Shaping a minibinder for a bacterial carrier protein

The surface this binder covers is a mostly helical patch on a bacterial carrier domain-containing protein. Leucine and valine side chains make its middle oily, while polar and charged residues line the edges and a loop runs along one side. The binder is a helical miniprotein of 68 residues.

The target sequence is: MTYSSEVPIERAGIIELITTSAQDVLQMRDGAGEQLPVLGEETRLIGQGAILDSLGLVSLIVEVEQRLSDELGINLILADERAMSQKRSPFRSIGALADYICDLIAEQGAHA

The starting binder is: SIEARYRRIAAKALIIYGSPLMFLYILESIERQVVRETGDPERGRRLKEEILREYADDPEIARALEAR

Predicted starting complex, target first:
């Protein structure tokens, strides 16, 4: 499997992609009048302290899937039965989602 | 398009939550969000109705709608 060599497929790059997507979702939900909270890999996406409501979480996942395809040429399905059957949700935080994406990328490369 | 984006979101919502009632709740949220983004109540309502029609054959969705 080959992909565009201009963008590193590293955890840090995946975190940046997720973080930017989350910032965009937050701006669409409440507008630009308020400043965005500081987001990082510890930012929670579900449960207590989560930054998004239910529509927001789904919107984030769709946006991340789209950006992985558009910017990195990586076609992943993040919301499927595999993800939903995990003991700990891969959607619990930005870092967890980044780790899950990295695992899927590695698996996809192994099967190509 | 805004409509195409929220169609993808609706499909993913059913997978993520696995609940017909949660799907319907999110569909109401989608309607409101489309109205916020476009300023056009009819676009929001029309999109919601179109998505409901696409899922009309799902027996769990149909039961959830009837229970309302």
């Amino acid at each position: 499997m080959t992909y565009s060599s201009e963008v590193p497929i590293e955890r840090a790059g995946i975190i940046e992609l997720i973080t930017t997507s989350a910032q965009d979702v937050l701006q669409m939900r409440d507008g630009a009048g308020e400043q965005l909270p500081v987001l990082g890999e510890e930012t929670r996406l579900i449960g207590q302290g989560a930054i998004l409501d239910s529509l927001g979480l789904v919107s984030l996942i769709v946006e991340v899937e789209q950006r992985l395809s558009d910017e990195l040429g990586i076609n992943l399905i993040l919301a499927d039965e595999r993800a939903m059957s995990q003991k700990r949700s891969p959607f619990r935080s930005i870092g967890a989602l980044a780790d899950y994406i990295c695992d899927l990328i590695a698996e996809q490369g192994a099967h190509a | 398009s805004i409509e195409a984006r929220y169609r993808r979101i609706a499909a993913k919502a059913l997978i993520i939550y696995g609940s017909p009632l949660m799907f319907l709740y999110i569909l109401e949220s989608i309607e409101r969000q489309v109205v916020r983004e476009t300023g056009d109540p009819e676009r929001g309502r029309r999109l919601k109705e179109e998505i409901l029609r696409e899922y009309a054959d799902d027996p769990e969705i149909a039961r959830a709608l009837e229970a309302r």

All the structures and outcomes described here are computed, and none has been measured at the bench.

At the start, the binder's first helix lays I9, A13, I16 and Y17 around target V58, and its second helix sets S29, I30 and Q33 against target L55. Each step makes a few substitutions in the binder and compares the result with the running best, initially this starting design.

What happens with I9L and E37S? The result is a much poorer predicted binder. In the first helix, I9 rests on target V58, S59 and V62, while E37 in the second only grazes target M28. The variant cannot be placed confidently, so its contacts are unknown. Leucine branches farther from the backbone than isoleucine and may fit less well, though the two substitutions cannot be separated.

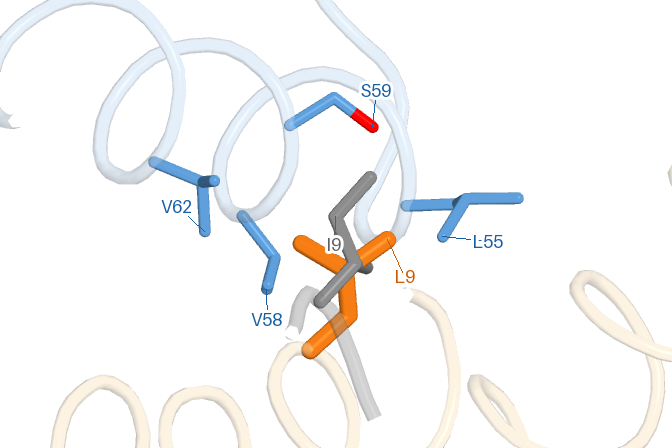
I9L beside target L55, V58, S59 and V62, with the old side chain in gray, the new one in orange and target residues in blue. Here and below, any dashes link polar atoms that lie close in one sampled model; a bond that most other predictions lack is treated as absent in the text.

How do S29I and E37V fare? They are predicted to weaken binding sharply, and no reliable arrangement emerges. Both sit in the second helix, where the small S29 lies against target L55 and E37 brushes target M28. An isoleucine might seem a natural partner for that leucine, but there may be too little room for it.

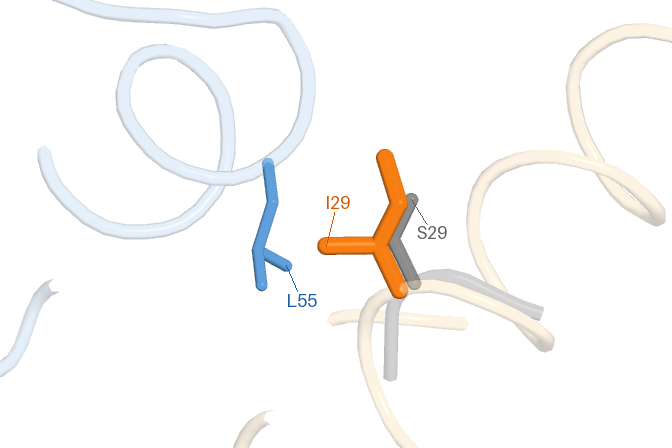
S29I next to target L55.

What about Y17F, R36V and E37K? This is a predicted loss. Without the tyrosine hydroxyl, F17 cannot hydrogen bond to the backbone of target S54, although it still touches target S54 and V58 and adds L57. In the second helix, V36 and K37 trade glancing contacts for packing on target D30 and M28, respectively. Binder Q33 also loses its hydrogen bond to the backbone of target M28, so the new packing may not repay the lost bonds.

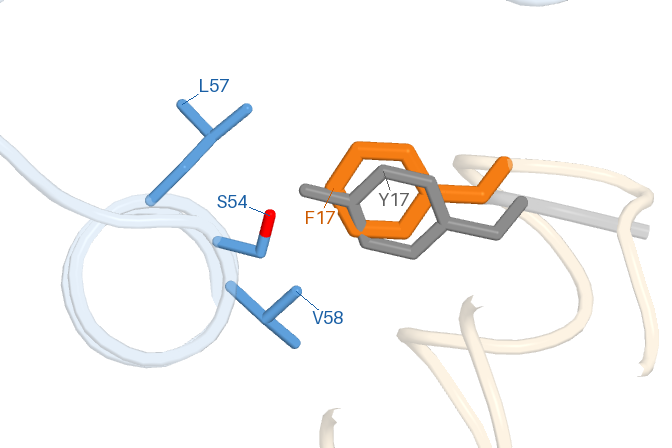
Y17F with target S54, L57 and V58.

Where do A13L, I15Q and R36E lead? The design becomes far less likely to bind, by the model, and has no dependable placement. Beforehand, A13 sits against target V58, I15 lies on target loop residues A79 and D80, and R36 just reaches target R29. Leucine could crowd the close approach that alanine allows, and glutamine offers the loop less nonpolar surface.

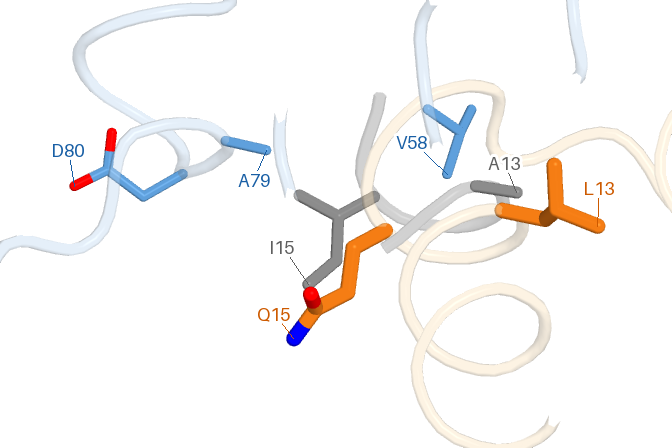
I15Q and A13L near target V58, A79 and D80.

What comes of pairing Y17F with Q33E? The pair brings a large predicted loss. Binder E33 stays on target L55 and forms a salt bridge with target R29, but the hydrogen bond to the M28 backbone is gone. Binder F17 keeps only its packing on target S54, losing the hydrogen bond there and the contact with V58. Glutamine can donate a hydrogen bond where charged glutamate cannot, which may matter more than the new charge pair.

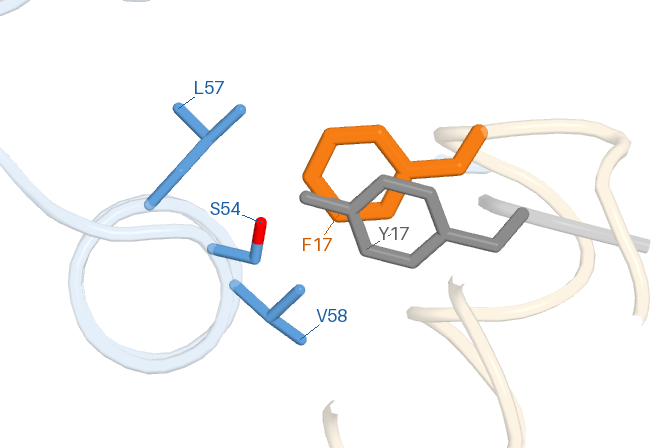
Y17F shown against target S54, L57 and V58.

How does the design respond to R5N and I30F? They are expected to hurt badly, and the model finds no convincing position for the binder. In the first helix, R5 only skims target M28, S59 and E63, while I30 in the second leans on target L55. A rigid ring may be awkward beside that leucine, but the shortened side chain at position 5 could also contribute.

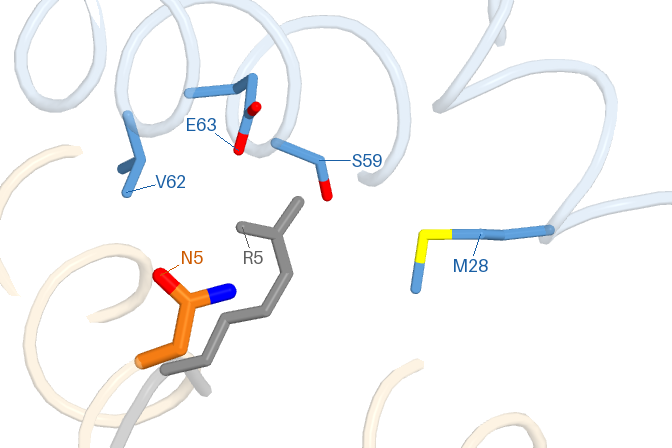
R5N, with the variant laid onto the earlier design's pose, near target M28, S59, V62 and E63.

What do I9V, K12A and Y17F do together? They make a better predicted binder, and all three enter the running best. V9 keeps target V58 and V62 but lets go of S59. A12 gives up the lysine's salt bridge to target E65 and hardly meets the surface, while F17 rests on target S54 and V58 without a hydrogen bond.

Elsewhere, binder R8 now lies on target V62, and binder I26 gains packing on target L55 as I30 loses it. Smaller side chains may let the first helix settle differently. Y17F has also appeared in two losing steps, so it cannot simply be given the credit.

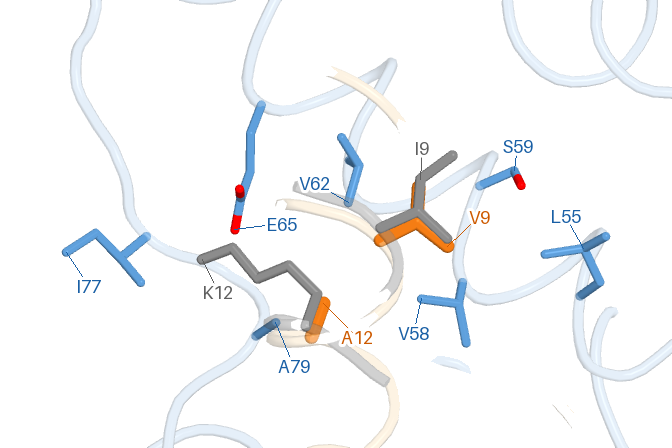
I9V and K12A among target L55, V58, S59, V62, E65 and A79.

What follows from R8E, A13R and E37I? Predicted binding falls steeply, with no trustworthy complex to inspect. In the running best, R8 touches target V62, makes a salt bridge with E65 and hydrogen bonds to Q66. Glutamate would put like charges together there, and arginine at binder position 13 would push a long, charged group toward target V58. Binder E37 has only a faint contact with target M28 to lose.

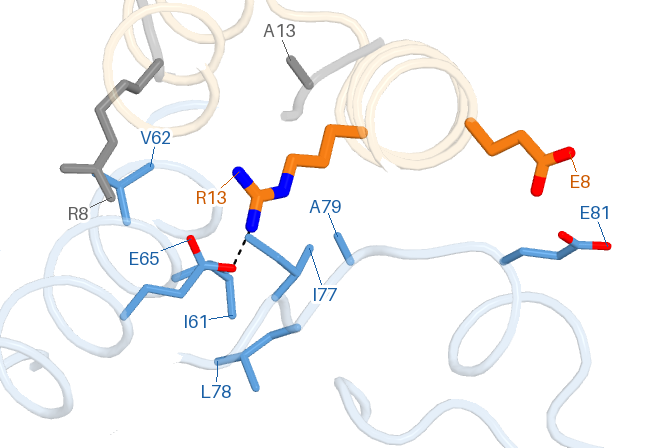
A13R and R8E with target I61, V62, E65, A79 and E81.

How about R8T, M22N and I26Q? The combination is predicted to weaken binding. T8 still touches target V62 but lacks arginine's links to E65 and Q66. In the second helix, N22 loses a marginal contact with target S54, and Q26 swaps packing on target S54 and L55 for a hydrogen bond to S54. Binder I30 returns to target L55 as Q33 leaves it. The new bond seems insufficient to offset these losses.

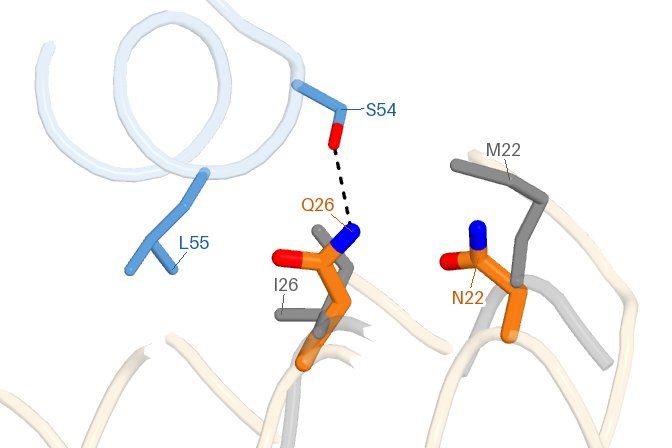
I26Q and M22N beside target S54 and L55.

What is the effect of V9W, M22T and R36F? The model rates this variant far less likely to bind. W9 spreads beyond target V58 and V62 to L55 and S59, T22 still grazes target S54, and F36 has no lasting contact. Binder I15 and I16 find new partners, but A13 leaves target V58, I16 leaves target A79, and Q33 loses its bond to target M28. The bulky tryptophan may be levering its neighbors out of place.

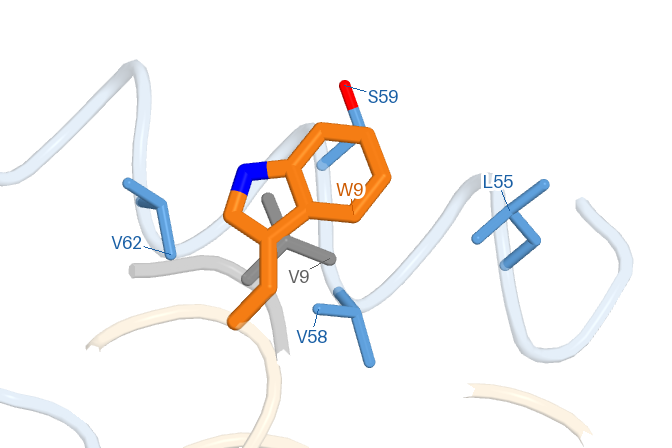
V9W with target L55, V58, S59 and V62.

How do R8L and V9A turn out? They give a large predicted loss and leave the binder's position uncertain. Leucine cannot reproduce the polar links from R8 to target E65 and Q66, and alanine offers less surface than valine to target V58 and V62. Two adjacent footholds on the first helix are probably weakened at once.

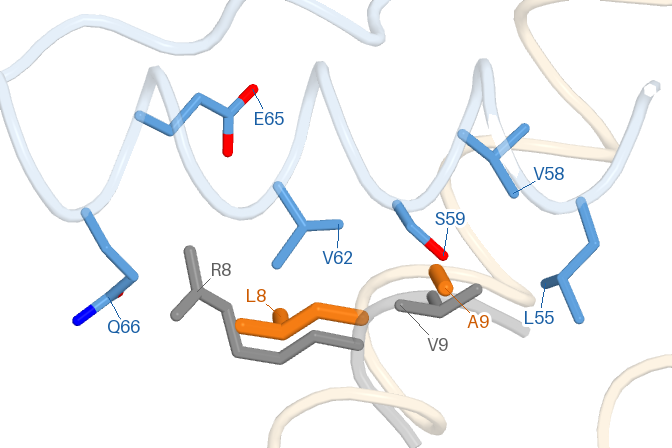
R8L and V9A near target V58, V62, E65 and Q66.

What changes with A12K, L21F and L65A? This design is a poorer predicted binder. Unlike alanine, K12 packs against target V58 and V62 and pairs with target E65. However, binder R8 loses its hold on those same V62 and E65 residues, and I15 slips off target D80. The lysine may be competing with the arginine. Binder positions 21 and 65, in the second and fourth helices, have no steady target contact before or after.

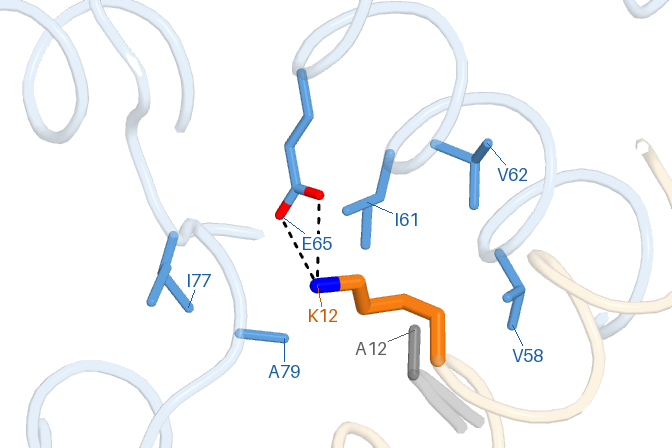
A12K among target V58, I61, V62, E65 and A79.

And R5Y, R8L and A12L? These first-helix substitutions are expected to hurt greatly, and no confident placement survives. They replace R5, which now rests on target M28, enlarge the barely engaged A12, and remove the group that ties R8 to target E65 and Q66. Extra hydrophobic bulk appears a poor exchange along this charged edge.

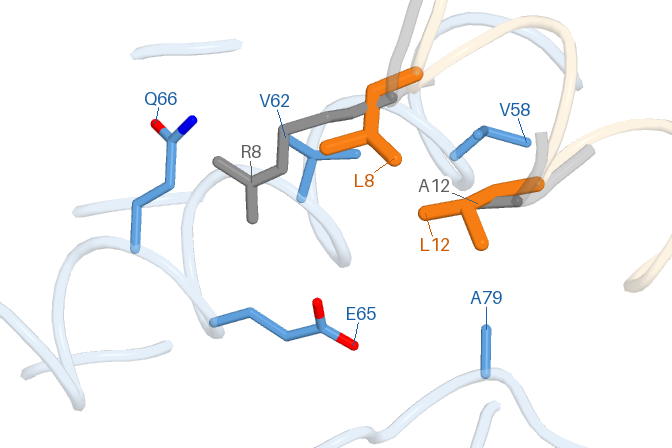
A12L and R8L with target V58, V62, E65, Q66 and A79.

What results from I15V, L21M and E28D? They are predicted to strengthen binding, and all three are carried forward. V15 keeps the isoleucine's contact with target D80, though not with A79. Binder positions 21 and 28, in the second helix, have no regular target partner in either form. The contacts do not explain the gain.

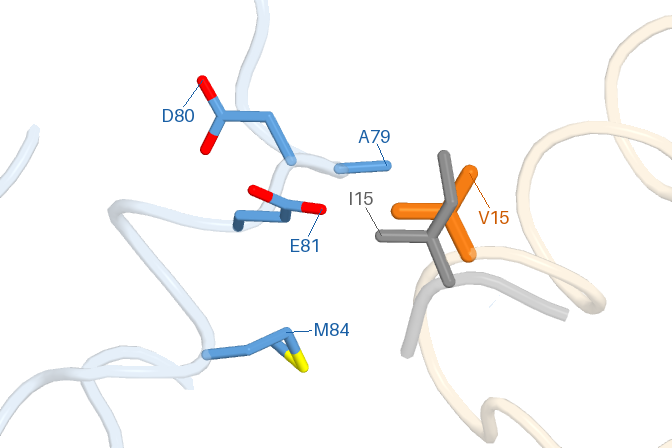
I15V beside target A79, D80, E81 and M84.

How does the running best take E3D and A12K? It becomes less likely to bind, by the model. Where alanine hardly reaches the target, K12 touches target V62 and A79 and forms a salt bridge with E65. Binder position 3 stays out of the interface. Lysine at 12 has now returned in two losing steps, which suggests that alanine suits this spot better, although the contacts here do not show why.

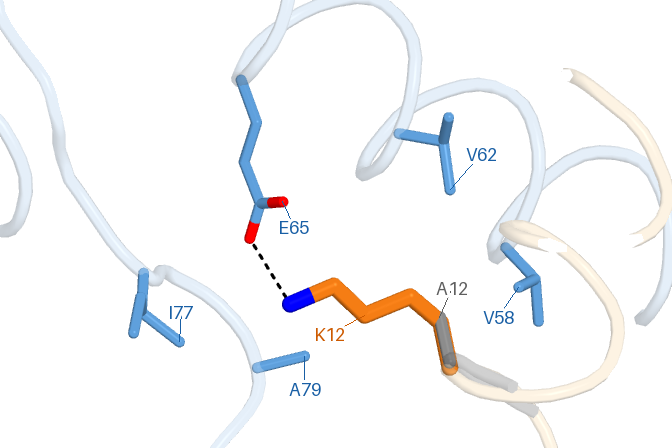
A12K near target V58, V62, E65, I77 and A79.

What do L65V and R68Q bring? They bring a predicted gain, and both join the running best. These positions lie in the binder's fourth helix and its tail, with no steady target contact before or after. At the interface, binder Q33 merely stops packing on target R29. Any benefit is presumably indirect, since the contacts offer no explanation.

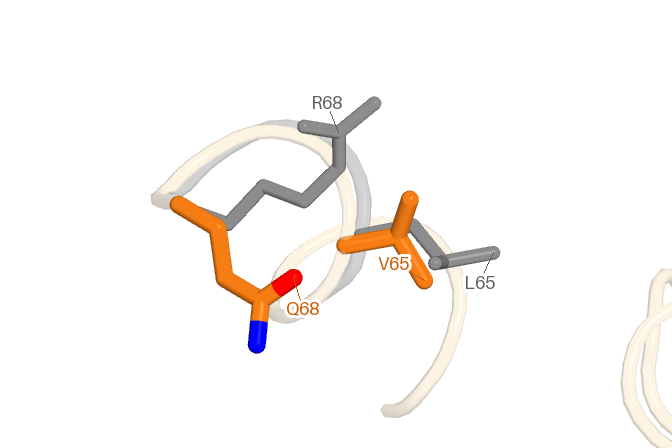
L65V and R68Q, with no target residue close enough to be drawn.

Where do V15K and I30Y leave the design? Predicted binding weakens. V15 touches both target A79 and D80 in the running best, and K15 keeps only A79, forming no salt bridge with the aspartate. Y30 packs more fully on target L55, but binder Q33 loses both that leucine and its bond to target M28, and I16 leaves target M84. New polar links from binder R5 to target E63, and from binder R36 to target M28 and D30, apparently do not compensate.

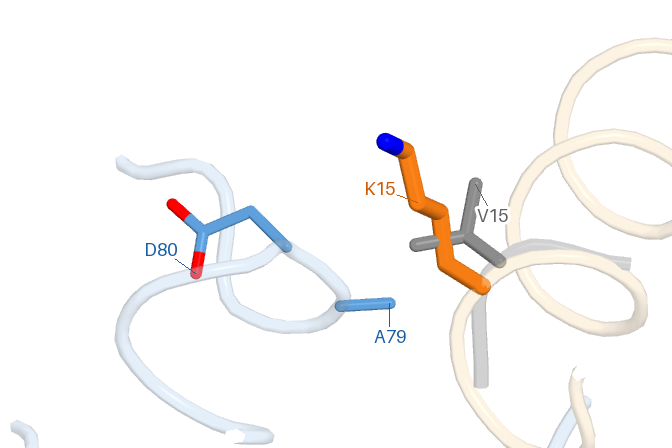
V15K with target A79 and D80.

What happens under R8N and V15Y? The predicted loss is large. Y15 keeps the valine's contacts with target A79 and D80, although binder I16 loses target M84. N8 scarcely reaches target V62 and has no link to E65 or Q66. The missing arginine is a plausible cause, in line with the other steps that replace it, but the larger ring at 15 may share the blame.

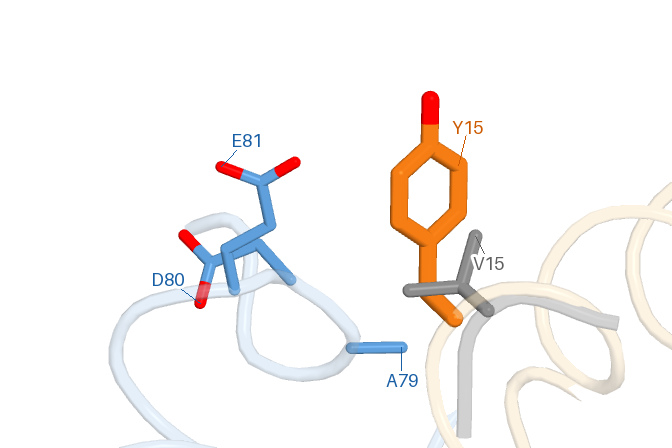
V15Y beside target A79, D80 and E81.

How do Y25F and V35A compare? Predicted binding is about unchanged, so the running best stays as it is. Both are in the second helix, where position 25 brushes target S54 with or without its hydroxyl, and position 35 has no stable contact either way. That fits their peripheral roles.

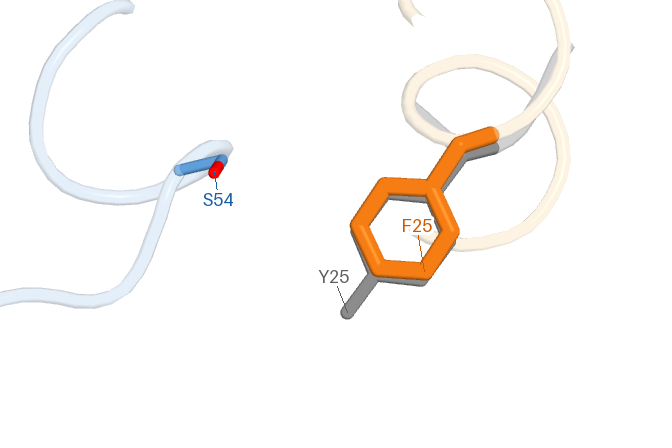
Y25F next to target S54.

The overall best design carries I9V, K12A, I15V, Y17F, L21M, E28D, L65V and R68Q. It is a far better predicted binder than the start, and its interface is modelled with confidence.

Its sequence is: SIEARYRRVAAAALVIFGSPMMFLYILDSIERQVVRETGDPERGRRLKEEILREYADDPEIARAVEAQ

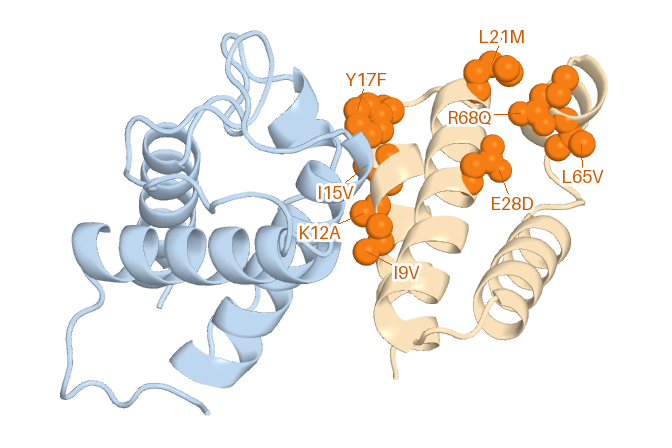
The whole final complex, with the target in pale blue, the binder in pale orange and the side chains that differ from the start as orange spheres.

Because every step changes several residues, what this target wants has to be inferred from patterns. Along the binder's first helix, the predictions favor compact nonpolar side chains: V9 on target V58 and V62, A13 on target V58, V15 on target A79 and D80, and a small alanine at 12. Beside them, I16 spans target V58, A79 and M84, and F17 covers target S54 and V58. At the edges, they favor R5 against target M28 and especially the long, positive R8 reaching target E65 and Q66.

In the second helix, the predictions favor a nonpolar I26 and a small S29 against target L55, with Q33 touching that leucine and hydrogen bonding to the backbone of target M28. They argue against replacing binder R8, restoring lysine at 12, or adding bulk at 9, 13, 15, 29 or 30. On this surface, a new salt bridge or a larger side chain is not expected to help when it displaces the contacts already holding the two helices in place.